Interviewer: The target is GNAT acetyltransferase, a toxin component from Bifidobacteriaceae: MNEFLPPRRLEENDDIAGFESGLPVVDDWLHNRGLRAQRNGTAVVYASWEKNGPLAGFYTLGAYSVSRDEISGGWMRRNAPKRVPVILLGMLGVDIRYQRSGIGKHLLRDAILRASSAASVIGAKALIVEPAGGSDPFYRKYGFQEIPGTGYLYVKLER

The starting minibinder is: SKELSFVQQLLELMAPFDDPKLGAAVFKAFMAKKFPKMGKKDLKEDVLEKYENMSPEEMEELRKEYKEYADSLSEEEKQKILNS

Predicted complex (target, then binder):
């Protein structure tokens, strides 16, 4: 059984060259854009390492908003301002060596905890994701729901 | 918008903490020390109002002050903050 360290902020000197999720868009982003996005303040990258091993997976969080006019109904629209403040789970990638090892769940739990912790200080309504590559069932399994009228899924950060 | 800028800054300030609950607690402690009247009724509203009235230069200075504060904390001090 693999042991994965708690996700931590990606650092400039971390060795990420060997990461390979099998999805070129994800791999290219991590290798060529992730640290720059973090420096520029457009995303924060969190990475989890196998204990005494390589990078196993990562996710990103960033500030975002959804236009109320794009939401056709449901909890997300209820009492919402014109621009709904949210936290975006921008990307979640798992190295092919560790797929089916529970790292995806580990990353998602951590992302929800970080978003919830931030929401204890600020008014972010939800953590949202735009599922890609057939990942919709994964997020739904862990309690994400559709934002009606959009391509986003969400979990509540407000009561 | 300033709301997006604040949310992003908070995410960045919390990111160095492996424990996100500690990250949020340290931010709250810093804001309480820096602005003693803050959070008496509604911390979220008070924080948002403060940030809405900051210039970009004031936000950058606050970031620097926060970094010094957070870096100065011993493990014992972090535990006291988390448990308060």
């Amino acid at each position: 059984m693999n042991e994965f360290l708690p996700p931590r902020r990606l650092e400039e000197n971390d060795d990420i060259a060997g990461f390979e999720s099998g999805l070129p868009v994800v791999d290219d982003w991590l290798h060529n854009r992730g640290l720059r996005a973090q420096r520029n303040g457009t995303a924060v990258v969190y990475a989890s390492w196998e204990k005494n091993g390589p990078l196993a997976g990562f996710y990103t969080l960033g500030a975002y908003s959804v236009s109320r006019d794009e939401i056709s109904g449901g909890w997300m629209r209820r009492n919402a301002p014109k621009r709904v403040p949210v936290i975006l789970l921008g990307m979640l990638g798992v190295d092919i060596r560790y797929q089916r090892s529970g790292i995806g769940k580990h990353l998602l739990r951590d992302a929800i905890l970080r978003a919830s912790s931030a929401a204890s200080v600020i008014g972010a309504k939800a953590l949202i994701v735009e599922p890609a590559g057939g990942s919709d069932p994964f997020y739904r399994k862990y309690g994400f729901q559709e934002i009606p009228g959009t391509g986003y899924l969400y979990v509540k950060l407000e009561r | 918008s300033k709301e997006l800028s604040f949310v992003q800054q908070l995410l960045e300030l919390m990111a160095p903490f492996d424990d996100p609950k500690l990250g949020a607690a340290v931010f709250k402690a810093f804001m309480a020390k820096k602005f003693p009247k803050m959070g008496k009724k509604d911390l979220k509203e008070d924080v948002l109002e403060k940030y809405e009235n900051m210039s970009p230069e004031e936000m950058e200075e606050l970031r620097k002050e926060y970094k010094e504060y957070a870096d100065s904390l011993s493990e014992e001090e972090k535990q006291k903050i988390l448990n308060s």

Designer: All structures and effects on binding here are computed, and none has been measured experimentally.

Interviewer: Binder Leu4, in the first helix, rests against target Ala63 and Tyr64. How would p.Leu4Met change the interaction?

Designer: It would weaken it, the predictions say. Methionine keeps both contacts and adds target Ser65, so leucine's branched, less flexible shape may matter more than reach.

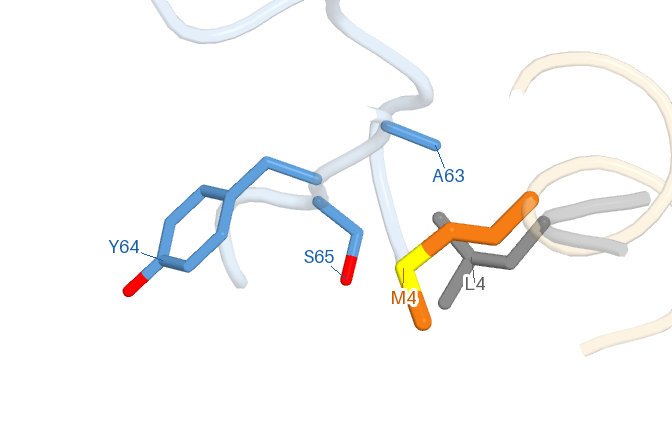
The p.Leu4Met site beside Ala63, Tyr64 and Ser65, with the old side chain gray, the new one orange and target residues blue. These views use one predicted model apiece and draw its polar contacts as dashes; the discussion ignores those that don't recur across predictions.

Interviewer: Binder Glu12 grazes target Gly41 and Val44, and loop residue Asp18 hydrogen-bonds through backbone to target Arg114. Is p.Leu4Lys + p.Glu12Asp + p.Asp18Gln enhancing, neutral or detrimental?

Designer: Strongly detrimental, as modeled. Asp12 and Gln18 keep those contacts, but Lys4 trades Ala63 and Tyr64 for Gly41, and binder Gln8 loses its hydrogen bond to Gly41. Replacing a hydrophobic contact with a charge is a plausible cause, though not isolated.

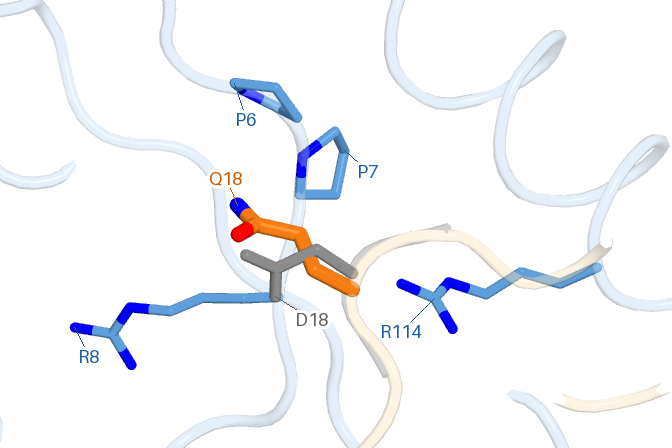
The p.Asp18Gln site with target Arg8 and Arg114.

Interviewer: Binder Lys21, in the second helix, touches target Leu113. Does p.Lys21Tyr help, hurt or do neither?

Designer: It is predicted to hurt. Tyrosine still meets Leu113, and binder Pro20 gains a backbone hydrogen bond to target Ser117. The contacts don't explain the loss.

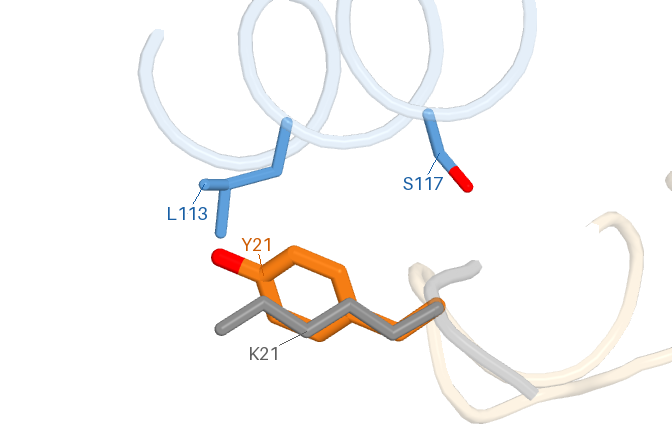
The p.Lys21Tyr site with target Leu113 and Ser117.

Interviewer: Binder Gln8 hydrogen-bonds to the backbone of target Gly41 and Ala63, and Ala15 sits against target Arg9 and Tyr46. Lys44, in the binder's third helix, bonds to target Ala119's backbone and lies along Ser120 to Ile122. Is p.Gln8Met + p.Ala15Asp + p.Lys44Pro a gain or a loss?

Designer: Seemingly a large loss, with no reliable complex predicted. Aspartate may be hard to bury in alanine's place, but this trial cannot separate the three mutations.

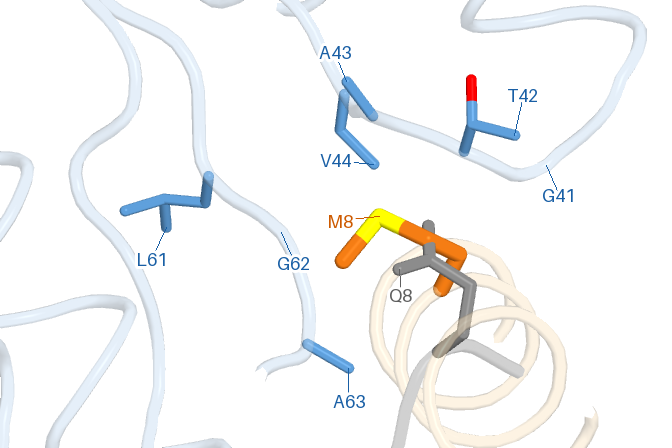
The p.Gln8Met site among target Gly41 to Val44 and Leu61 to Ala63.

Interviewer: Binder Leu11 contacts target Gly62 and Ile87. Does p.Leu11Phe + p.Ala15Tyr damage binding?

Designer: It does; predicted binding suffers badly, and the binder finds no dependable placement. Two aromatic rings on one helix face probably crowd the target's strands.

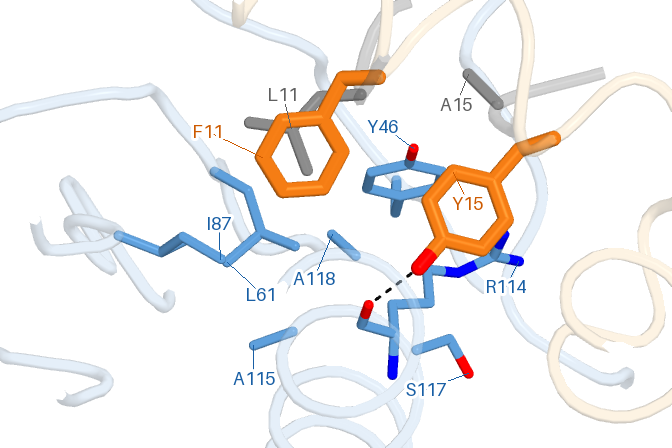
The p.Leu11Phe + p.Ala15Tyr sites near target Tyr46, Leu61, Ile87 and Arg114.

Interviewer: Binder Leu10 touches target Ala118, Val121 and Ile122, while Phe17 has a backbone hydrogen bond to target Arg114. True or false: p.Leu10Pro + p.Phe17Ala binds about as well as the best design so far?

Designer: False; it is predicted to bind far worse, with no trustworthy arrangement. A mid-helix proline may distort the first helix, and losing the ring could loosen the following loop.

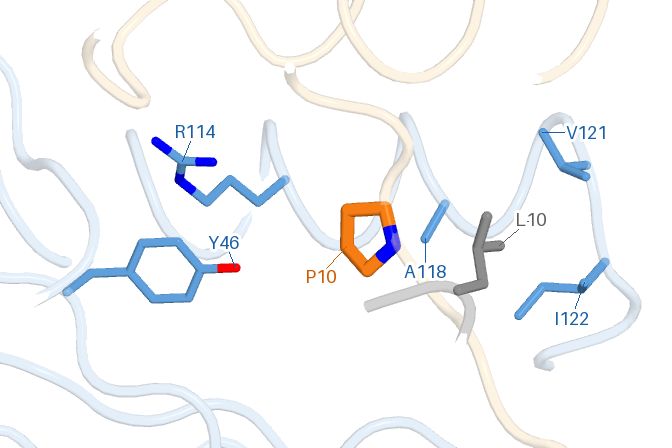
The p.Leu10Pro variant laid onto the earlier design's pose, near target Ala118, Val121 and Ile122.

Interviewer: Binder Ala24 lies against target Ser117. What would p.Gln8Thr + p.Ala24Arg do to the interaction?

Designer: It would weaken it sharply in the model, leaving the docking uncertain. Threonine may be too short to replace glutamine, or arginine too large beside Ser117.

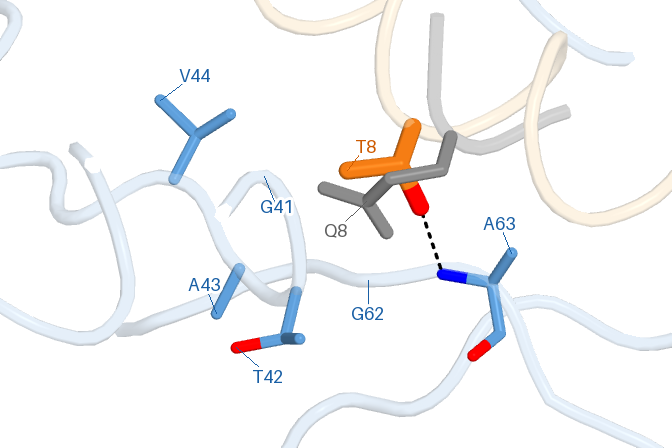
The p.Gln8Thr site near target Gly41, Thr42, Gly62 and Ala63.

Interviewer: How would you classify p.Ala15Gly alone, at the spot facing target Arg9 and Tyr46?

Designer: Highly detrimental by prediction, with no convincing complex. Alanine's methyl probably fills a snug space and steadies the helix, and glycine does neither.

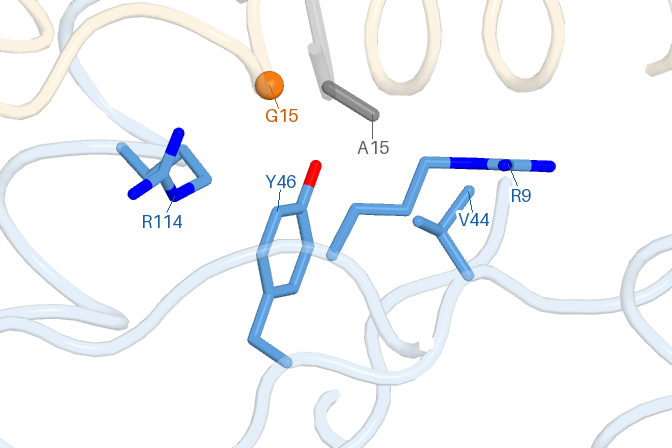
The p.Ala15Gly site with target Arg9, Val44, Tyr46 and Arg114.

Interviewer: Binder Leu48, in the third helix, makes no consistent target contact, while Gln8 has its two hydrogen bonds. How do you rate p.Gln8Met + p.Leu48Arg?

Designer: It helps, computationally, and becomes the best design so far. Met8 gives up those bonds but nestles against target Gly41, Thr42, Ala43, Gly62 and Ala63, while Arg48 has no lasting contact. A flexible nonpolar chain seems to suit these small residues, though the credit could be shared.

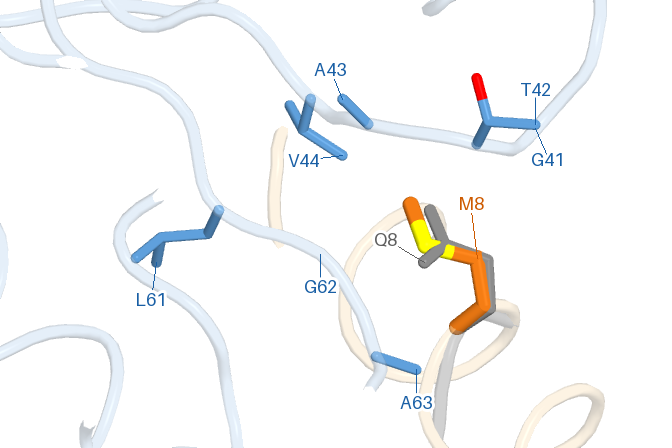
The p.Gln8Met site between target Gly41 to Ala43 and Gly62 to Ala63.

Interviewer: Building on that, binder Lys21 touches target Leu113 and Phe27 touches target Val121. Is p.Lys21Leu + p.Phe27Leu a gain or a loss?

Designer: Apparently a heavy loss in predicted binding. Both leucines keep those partners, but binder Leu10 loses target Ala118 and Val121, and Leu11 loses target Leu61. Perhaps the mutations shift how the binder's helices sit together.

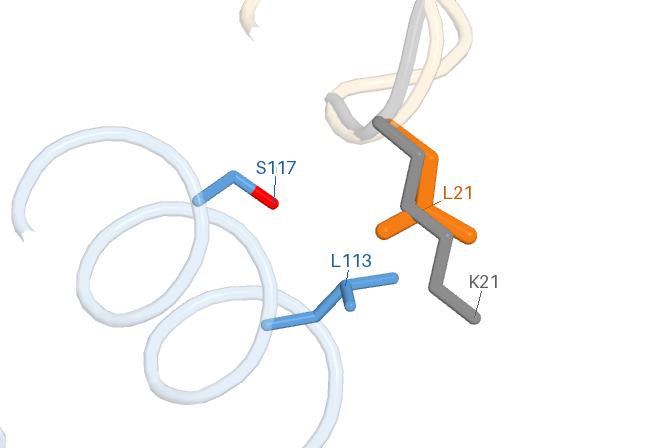
The p.Lys21Leu site with target Leu113 and Ser117.

Interviewer: Binder Leu10 meets target Ala118, Val121 and Ile122. Does p.Leu10Val damage binding?

Designer: It doesn't; predicted binding improves, and we keep it. Val10 touches only Ile122, while binder Leu43 now reaches Val121. The smaller side chain may let the helices settle better, although some other contacts are lost.

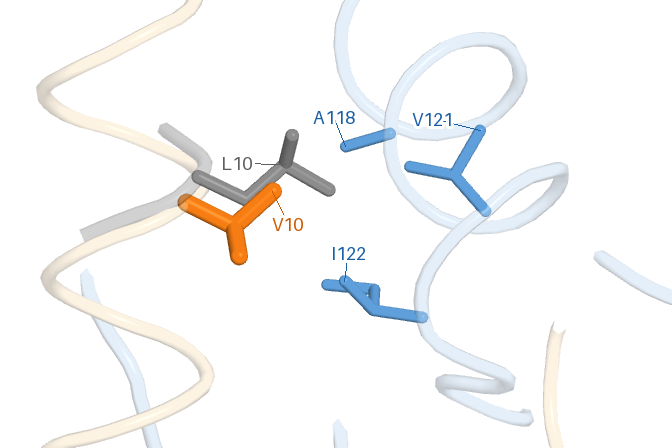
The p.Leu10Val site with target Ala118, Val121 and Ile122.

Interviewer: Binder Pro16, in the loop, touches target Arg9, and Glu61, in the fourth helix, has no regular contact. True or false: p.Pro16Met + p.Glu61Gln binds about as well as the best design so far?

Designer: True, about equally in the predictions, so neither mutation is kept. Neither new residue holds a target contact, and a few first-helix contacts fade. The touch on Arg9 looks dispensable.

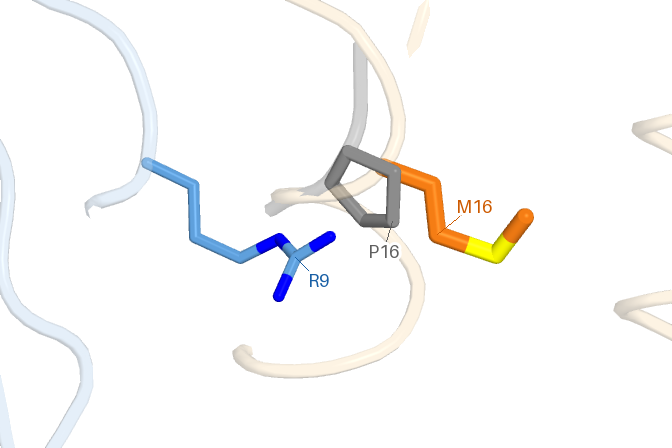
The p.Pro16Met site with target Arg9.

Interviewer: Binder Leu4 now contacts target Ala63 to Ser65, Ala15 contacts target Arg9, Val44 and Tyr46, and third-helix Glu52 has no steady partner. How would p.Leu4Met + p.Ala15Asp + p.Glu52Met change the interaction?

Designer: It is expected to weaken it greatly, and no credible pose emerges. Met4 has already fared worse alone, and Asp15 again puts a charge into a seemingly tight spot.

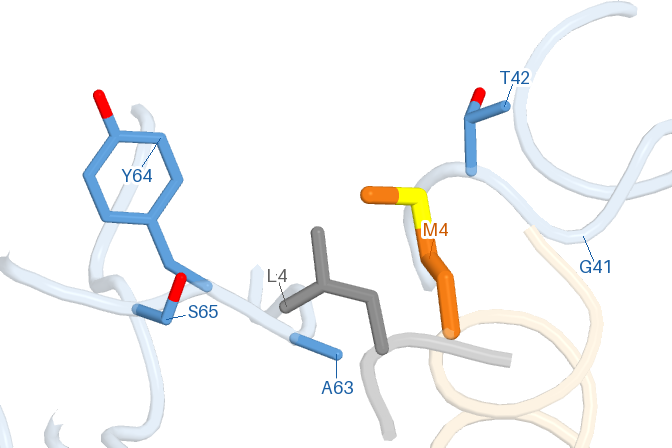
The p.Leu4Met site near target Gly41, Ala63, Tyr64 and Ser65.

Interviewer: Binder Leu43 leans on target Val121. Is p.Leu4Met + p.Ala15Asp + p.Leu43Phe enhancing, neutral or detrimental?

Designer: Severely detrimental, as computed, and again without a reliable fit. The two mutations shared with the previous trial are the likelier cause, so this says little about Phe43.

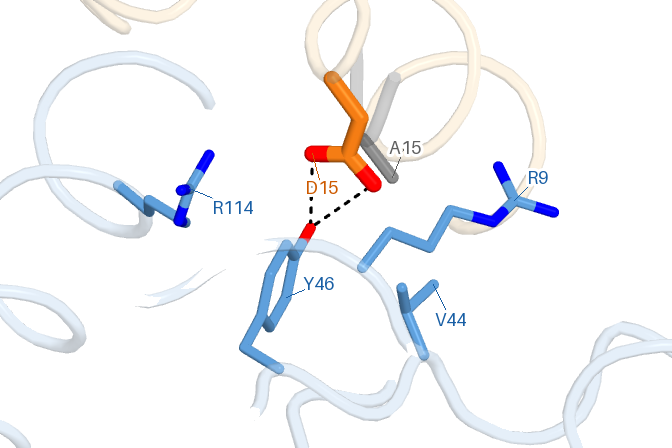
The p.Ala15Asp site with target Arg9, Val44, Tyr46 and Arg114.

Interviewer: Binder Phe6 touches target Ile122, and Met14 touches target Ser117 and Ala118. Binder Lys44 now meets target Ser120, Val121 and Gly123 and forms a salt bridge with Glu158. Does p.Phe6Met + p.Met14Leu + p.Lys44Pro help or hurt?

Designer: It helps in the model, and all three are kept. Met6 retains Ile122, Leu14 retains only Ala118, and Pro44 gives up the salt bridge to sit against Val121, Ile122 and Gly123. Binder Val10 and Leu11 regain Ala118 and Leu61. Closer nonpolar packing may outweigh the lost charge pair, but no single mutation can be credited.

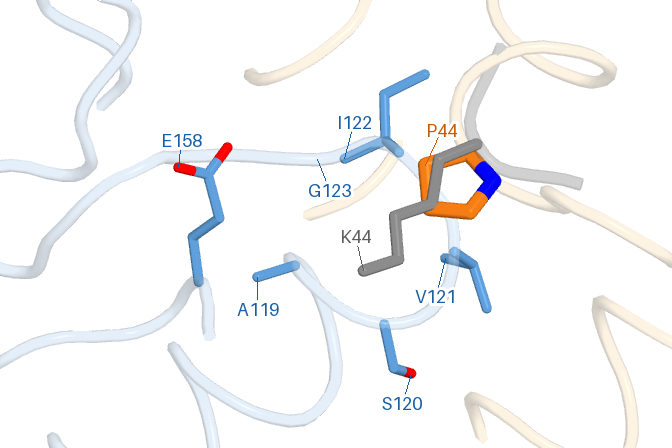
The p.Lys44Pro site with target Ala119 to Gly123 and Glu158.

Interviewer: Which design comes out best overall?

Designer: That one, predicted to bind far better than the start. It carries p.Phe6Met + p.Gln8Met + p.Leu10Val + p.Met14Leu + p.Lys44Pro + p.Leu48Arg, and its Arg48 now hydrogen-bonds to the backbone of target Ile122 and Gly123.

Its sequence is: SKELSMVMQVLELLAPFDDPKLGAAVFKAFMAKKFPKMGKKDLPEDVREKYENMSPEEMEELRKEYKEYADSLSEEEKQKILNS

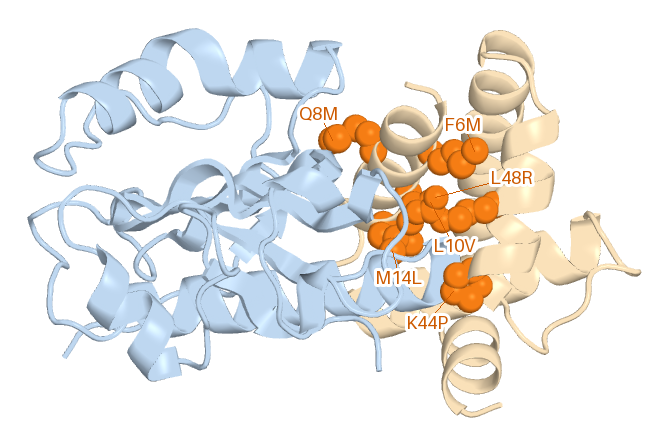
The whole final complex, with the target pale blue, the binder pale orange and side chains that differ from the start as orange spheres.

Interviewer: What does this target want from a binder?

Designer: The predictions favor a mostly nonpolar first helix. Binder Leu4, Met8 and Leu11 cover the target strand from Leu61 to Tyr64, with small Ala15 against Arg9 and Tyr46. Medium-sized hydrophobic side chains at binder positions 6, 7, 10 and 14 meet target Ala118 and Ile122. Binder Phe27, Leu43, Pro44 and Arg48 surround the end of that target helix, while the binder's loop holds Arg114 through a backbone hydrogen bond.

The predictions disfavor replacing binder Ala15, Leu4 or Lys21. Trials with several mutations also caution against proline at position 10 and extra bulk at 11 or 24. Fit appears to matter more than added contacts.